The surface that this 63-residue minibinder covers on its target, an amidohydrolase family protein from Sinorhizobium, is largely hydrophobic. It consists of a strand with backbone groups available for pairing, a neighboring helix, and the loops around them. All structures and binding outcomes described here come from a structure prediction model rather than from measurement.

Target sequence: MVRATIESLFGMEGNVPLTAVREANDWLATLSREHPTLTGFAVVDAFAGEEAAREAEWAIVDLGLTGLVIDSSRDGKLIADPSARPTLDVAARHKVPVFVHPVAHPNAEVLNGTGNLGNSLGVV

Starting binder sequence: SRKLYYFLFPSDSPLLDDWFVLIVDEKGNKISEIMTIKEARKKFPDYLKENFGDYGPYFKLKN

This is the structural model for those sequences.
Amino acid sequence: MVRATIESLFGMEGNVPLTAVREANDWLATLSREHPTLTGFAVVDAFAGEEAAREAEWAIVDLGLTGLVIDSSRDGKLIADPSARPTLDVAARHKVPVFVHPVAHPNAEVLNGTGNLGNSLGVV
Amino acid sequence: SRKLYYFLFPSDSPLLDDWFVLIVDEKGNKISEIMTIKEARKKFPDYLKENFGDYGPYFKLKN
Repeated sequence: MVRATIESLFGMEGNVPLTAVREANDWLATLSREHPTLTGFAVVDAFAGEEAAREAEWAIVDLGLTGLVIDSSRDGKLIADPSARPTLDVAARHKVPVFVHPVAHPNAEVLNGTGNLGNSLGVV
Repeated sequence: SRKLYYFLFPSDSPLLDDWFVLIVDEKGNKISEIMTIKEARKKFPDYLKENFGDYGPYFKLKN
């Protein structure tokens, strides 16, 4: 699996630019096409309500990504929060798995580029 | 702390507790069997609460 997370791209807090999320999903789709043995999952800010759901659906339908990656929390919200329901509904409609990346916070040195567990991208 | 990841697999039920979950480690090794979220609440109660929040067993998705 190739993936990115909102935490790895934008950190734990702050603005999540939709255009940057779309660029990441375009890149994941390209990488998956170039490497047919890899499965690409779309990155989504699950807590952005209907806008997140539209991005998720576009990434599945138009880019052909086969799953979603979400963080377990953002800004104090957890997956059961109503803001995440539209994205979970997209996963249900399209019958795709959701990979949930736990929001773990190592110390600042690990986050600043020596970390192996906090890296922004992973291949499984 | 060991970081655990999980996959959610939608089911035909509108209830989140009827979805399936698989818990894996950072290398992708299975920590659990595939089970319903309802069953996972019994086996991994602190982990599910920490990642899903406090919600009733009737948390309903629209589908």

In the starting complex, the binder's first strand runs along target V98 to H101, with binder Y6 and L8 making backbone hydrogen bonds to V100 and V98. Binder P10, W19 and L61 rest against the target helix that carries L88, A91 and A92, while the binder's second helix and the loop after it meet target S72 and A80. Every mutation is in the binder, and each mutant is compared with the parent, the best design up to that point.

## E50P

What E50P does is sharply reduce predicted binding. In the parent, E50 lies in the binder's second helix and only grazes target L78. The mutant cannot be placed on the target with confidence. So small a contact is unlikely to account for the loss. More probably proline, which has no backbone amide hydrogen, disturbs the helix that presents binder N51 and F52 to the target.

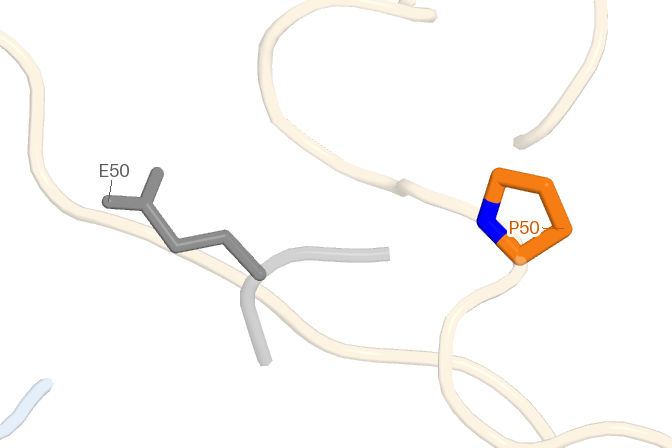
Binder mutation E50P is laid onto the parent's pose, with the old side chain gray and the new one orange; target residues, blue in the close-ups, are too distant to be drawn here. Throughout, dashed lines are the polar contacts of just the one model drawn; a bond that most other predictions lack is treated as absent in the text.

## L8M/P10M/K62N

With L8M/P10M/K62N, predicted binding falls steeply, and again no reliable pose emerges. All three original residues touch the target. Binder L8 pairs with the backbone of V98 and packs against V100, P10 sits against A91, A92 and V96, and K62 lies against D89 and forms a backbone hydrogen bond to it. Exchanging a compact, rigid proline for a long, flexible methionine could be costly, but this mutant cannot apportion the blame.

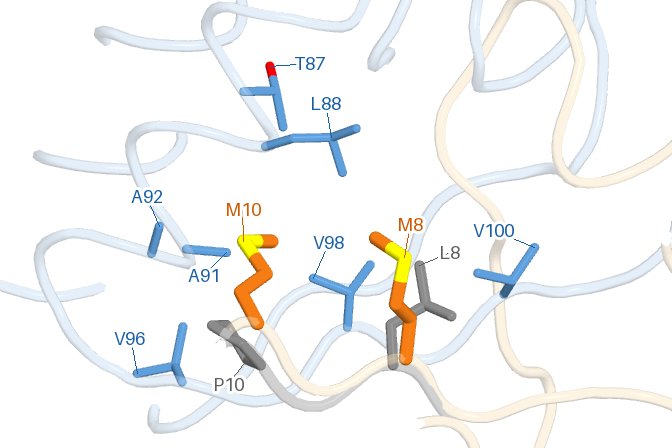
P10M and L8M are laid onto the parent's pose near target L88, A91, A92, V96, V98 and V100.

## K3I

The model estimates that K3I improves binding. Binder K3, in the loop before the first strand, rests against target P102, whereas the isoleucine finds no lasting contact. The hydrogen bond from binder N51 to target S72 also disappears, so the contacts do not explain the gain. One possibility is that a β-branched, uncharged residue favors the extended backbone leading into the strand. K3I is carried forward as the new parent.

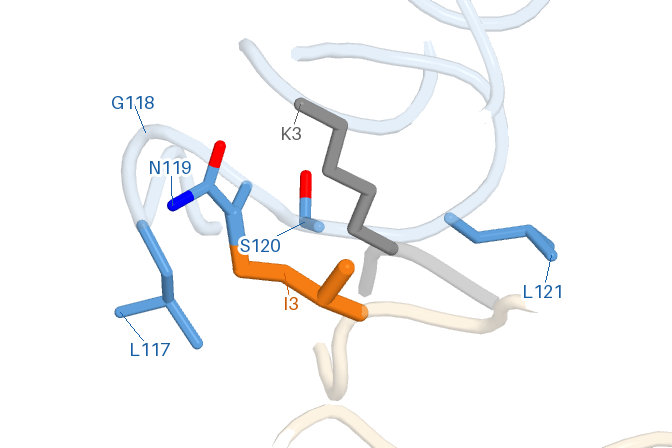
K3I is shown with the old binder laid onto the new pose, near target L117 to L121.

## Y5K in the K3I parent

The predicted effect of Y5K is a large loss of binding. Binder Y5, on the first strand, lies across target F99, H101 and P102. Lysine still reaches F99 and P102 but gives up H101. The binder also shifts, bringing its I3 against target P102 and drawing its F59 away from target A80. In this parent the broad aromatic ring may help hold the pose in a way that a narrow, charged chain does not.

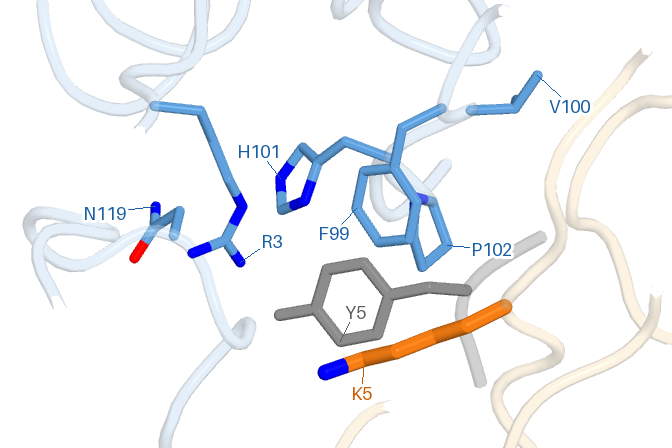
Y5K is shown with target R3, F99, V100, H101, P102 and N119.

## Y58W

With Y58W, predicted binding stays about where it was. Binder Y58, in the loop after the second helix, has no persistent contact with the target, and the larger tryptophan reaches target R85. An indole ring is a reasonable partner for arginine, but the added contact appears to be worth little here, and the tyrosine stays.

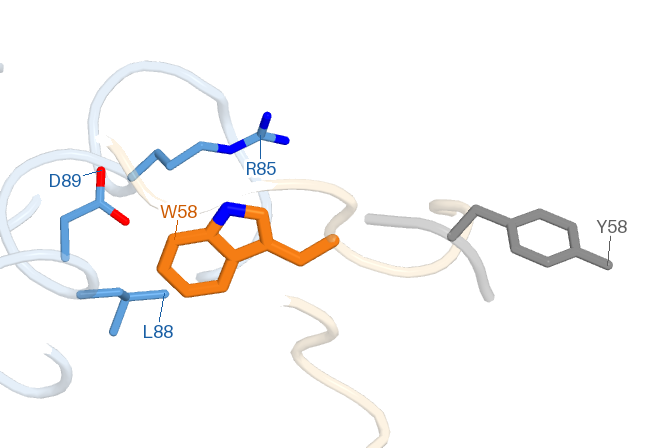
Y58W is shown with the old binder laid onto the new pose, beside target R85, L88 and D89.

## Y55E

The model estimates that Y55E leaves binding essentially unchanged. Binder Y55, in the same loop, packs against target A80, and glutamate lets that contact go. Binder F52 loses its backbone hydrogen bond with A80, while binder F59 gains a contact with target L88. Either these changes offset one another or the tyrosine contributes little. The parent is retained.

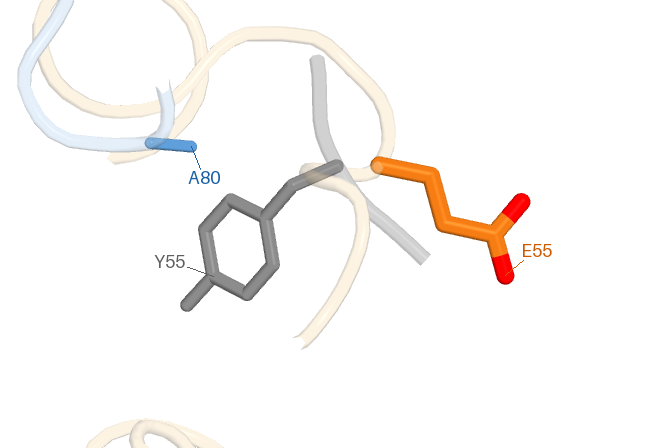
Y55E is shown beside target A80.

## L8M

What L8M does on its own is leave predicted binding much as it was. Methionine preserves the strand's backbone hydrogen bond with target V98 and its packing against V100, and adds side-chain contact with V98. Either aliphatic residue seems to suit this pair of valines, and leucine is kept. The result points toward P10M, K62N or the combination as the cause of the earlier triple mutant's loss, although the parent has since changed at position 3.

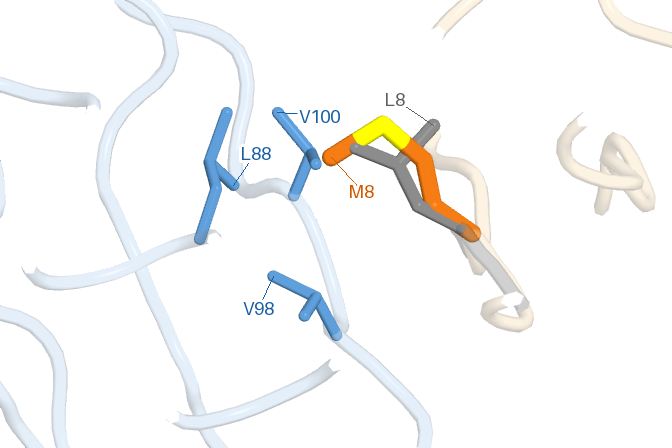
L8M is shown with target L88, V98 and V100.

## F9M

Predicted binding holds roughly level with F9M. Binder F9, in the first strand, packs against target P97, which methionine only brushes. The pose moves, allowing binder S1 to hydrogen-bond to the backbone of target G113 and binder Y47 to meet target L111. These new contacts may compensate for the lost packing of ring against proline. The mutation is not adopted.

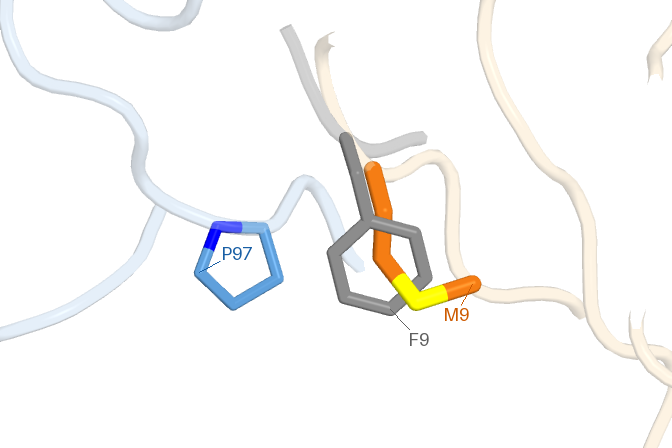
F9M is shown beside target P97.

## R2P/Y6M/F52L

The model estimates that R2P/Y6M/F52L strengthens binding. Binder position 2 makes no sustained contact as either arginine or proline. At strand position 6, methionine keeps the backbone hydrogen bond and packing with target V100 but drops the tyrosine's contact with target I79. At position 52, in the second helix, leucine still packs against I79 and bonds to the backbone of target A80, although the parent's backbone bond with I79 is absent. Binder N51 regains its hydrogen bond to target S72.

Slimmer aliphatic side chains may fit around I79 and V100 more easily than two aromatic rings, but no one mutation can be credited. All three pass into the new parent.

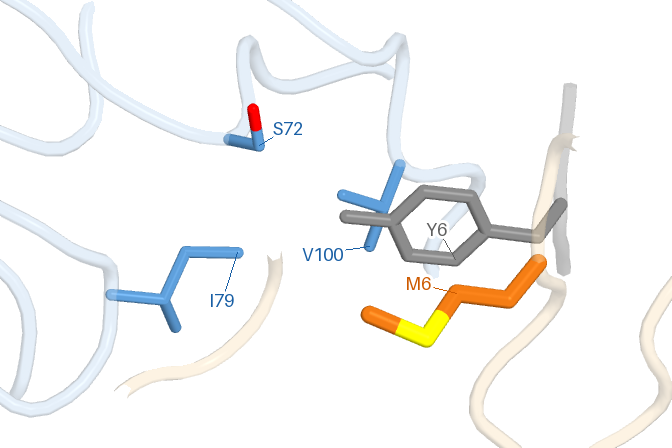
Y6M is shown with target S72, I79 and V100.

## I3K/M6Y/L52F

The predicted effect of I3K/M6Y/L52F is a steep drop in binding, yet the contacts hardly change. Binder K3 packs against target P102, where isoleucine only skimmed P102 and L111. Binder Y6 and F52 keep the same backbone bonds and the same partners, target V100, I79 and A80, leaving the size of the loss unexplained.

This mutant is the starting sequence with only R2P added, so that proline is evidently not sufficient for the gains so far. The comparison favors binder I3, M6 and L52 as a set, and they remain.

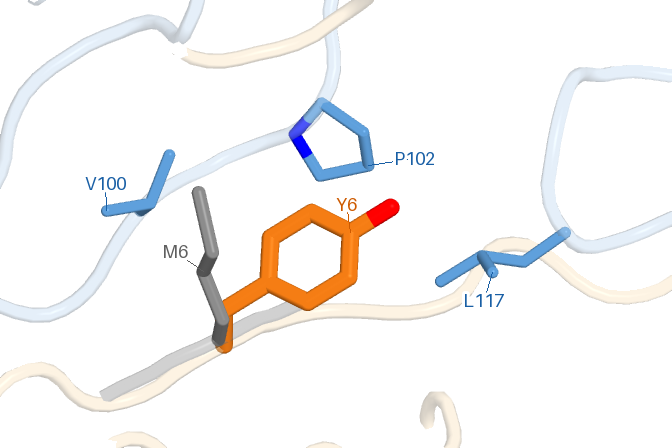
M6Y is shown with the old binder laid onto the new pose, near target V100, P102 and L117.

## I3T/M6L/W19Y

With I3T/M6L/W19Y, predicted binding goes down sharply and no dependable pose is found. The mutations affect binder I3, which lightly touches target P102 and L111; M6, which pairs with target V100; and W19, a loop residue covering target L88 and A92. Each looks modest, but threonine is more polar than isoleucine, leucine is less adaptable than methionine, and tyrosine offers less surface than tryptophan. Any of these differences, or their sum, could be responsible.

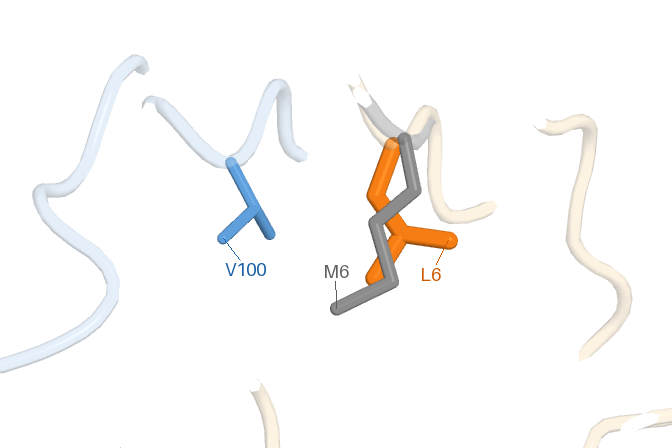
M6L is laid onto the parent's pose beside target V100.

## Y47F

The model estimates that Y47F boosts binding. Neither tyrosine nor phenylalanine at this position in the binder's second helix makes steady contact with the target, so the effect is presumably indirect. Removing the hydroxyl may let the helix settle a little differently. Consistent with that, binder L52 gains a backbone hydrogen bond with target I79, while binder N51 loses its hydrogen bond to target S72. Y47F joins the parent.

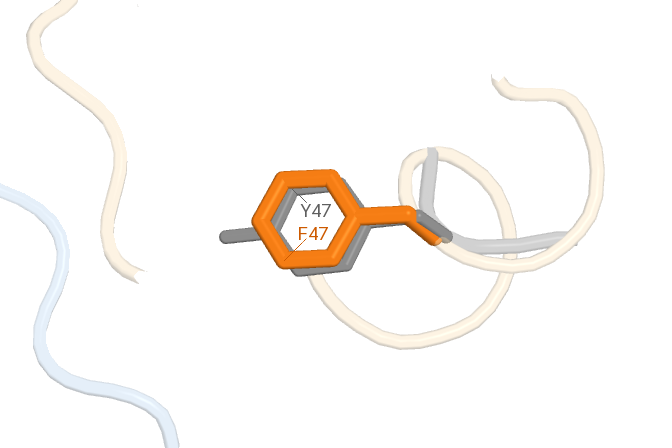
Y47F is shown with no target residue close enough to be drawn.

## Y5K in the Y47F parent

What Y5K does in this parent is leave predicted binding about the same. As before, lysine keeps target F99 and P102 and loses H101, and here it also brings its positive charge close to target R3. The same mutation was predicted to be very damaging earlier, when it came with a shift in pose. The intervening mutations may have made the interface less dependent on this ring. Lysine brings no advantage, however, and Y5 stays.

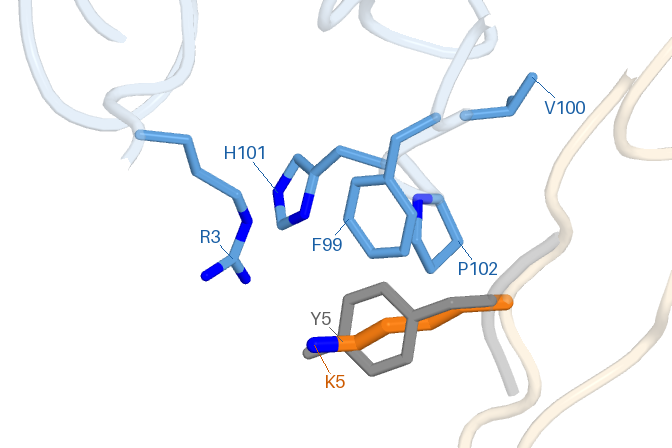
Y5K is shown with target R3, F99, V100, H101 and P102.

## P10F

Predicted binding falls a long way with P10F. Binder P10, just past the first strand, nestles against target A91, A92 and V96. Phenylalanine keeps only A92 of these and reaches to target K95 instead. The binder shifts, breaking the salt bridge between its D12 and K95 and the contact between its F59 and target A80. The site appears to want a compact residue, and the loop may also rely on proline's rigidity. That reading fits the earlier loss in the mutant containing P10M.

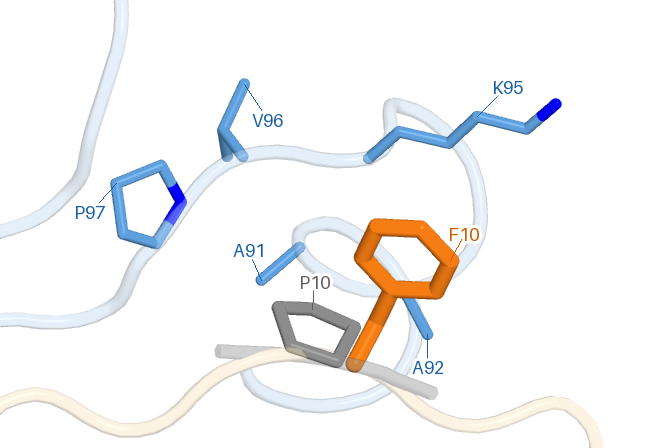
P10F is shown with target A91, A92, K95, V96 and P97.

## K60R

The model estimates that K60R makes little difference to binding. Binder K60, in the C-terminal loop, has only a glancing contact with target R85, and the arginine mutant forms a backbone hydrogen bond to that residue. The positive charge is conserved, and one extra bond at the edge of the interface seems to add little. The lysine is retained.

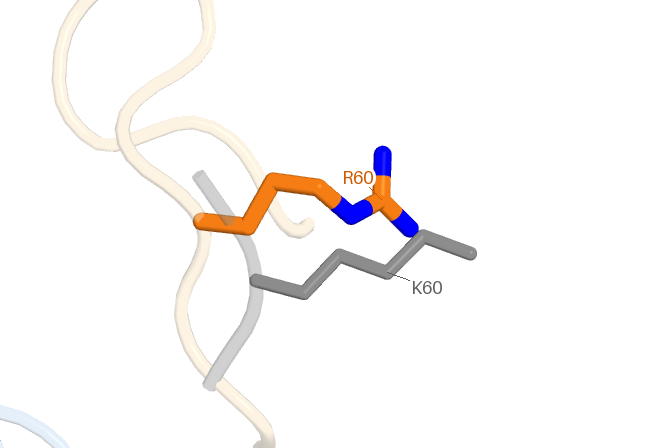
K60R is shown without target residues, as none is near enough to be drawn.

## N51G

What N51G does is weaken predicted binding. Binder N51, in the second helix, packs against target S72, whereas glycine makes only faint contact with S72, I79 and V100. The parent already lacks the hydrogen bond to S72, so the likelier costs are the lost packing and the flexibility that glycine brings to a helix. N51 stays.

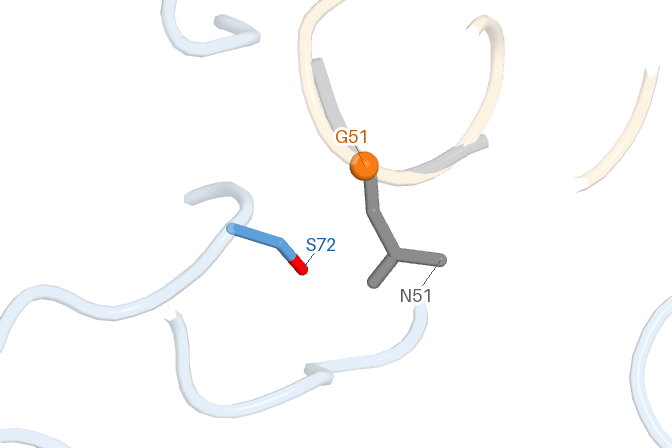
N51G is shown with the old binder laid onto the new pose, beside target S72.

## Y55F

With Y55F, predicted binding stays put. Phenylalanine packs against target A80 just as the binder's tyrosine does, suggesting that the hydroxyl is dispensable. Together with the neutral Y55E, this marks the loop position as tolerant, and the parent is unchanged.

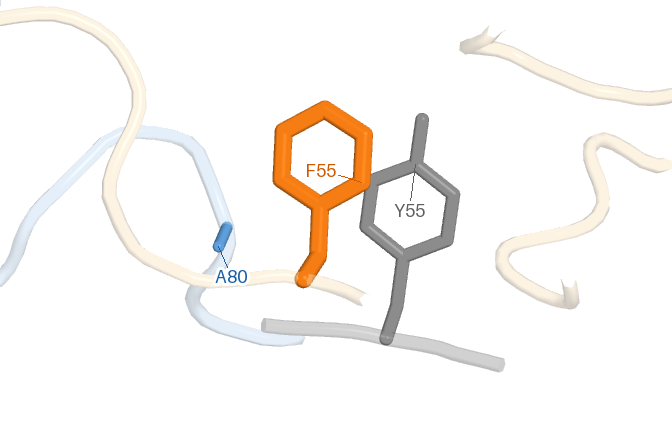
Y55F is shown beside target A80.

## What the target asks of a binder

The best design overall carries R2P/K3I/Y6M/Y47F/F52L. Its interface is modelled with confidence, and its predicted binding is far better than that of the starting design.

Final binder sequence: SPILYMFLFPSDSPLLDDWFVLIVDEKGNKISEIMTIKEARKKFPDFLKENLGDYGPYFKLKN

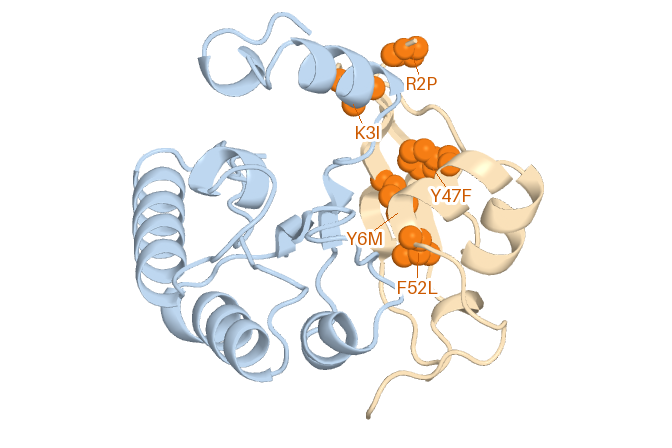
The final complex is shown with the target pale blue, the binder pale orange, and the side chains that differ from the start as orange spheres.

The predictions favor a binder strand that pairs with target V98 and V100 and covers the surroundings with nonpolar side chains. Methionine serves at binder position 6, and leucine or methionine at 8. Binder Y5 lies over target F99, H101 and P102, where its ring is the safer choice, and F9 meets target P97. Binder F7 covers target M1, F41 and F99, although it is never varied. Ahead of the strand, uncharged I3 is preferred to lysine and ends up against target H105.

Along the target helix, the favored design has a compact P10 against A91, A92 and nearby V96, with binder D12 forming a salt bridge to target K95. Binder L16, W19 and L61 cover target L88, and binder K62 bonds to target D89, though none of these is tested alone. At the target loops, binder N51 packs on S72, L52 bonds to the backbone of I79 and A80, and F59 rests on A80 and R85. Binder F47 supports the arrangement, apparently indirectly.

The predictions argue against bulk at binder position 10, proline at 50, glycine at 51, and a joint return to lysine at 3 and aromatic rings at 6 and 52. The substitutions tried at 55, 58 and 60 change little. On this surface, the computed gains come with less polar or slimmer side chains around an intact strand pairing, while extra contacts at the rim bring no clear benefit.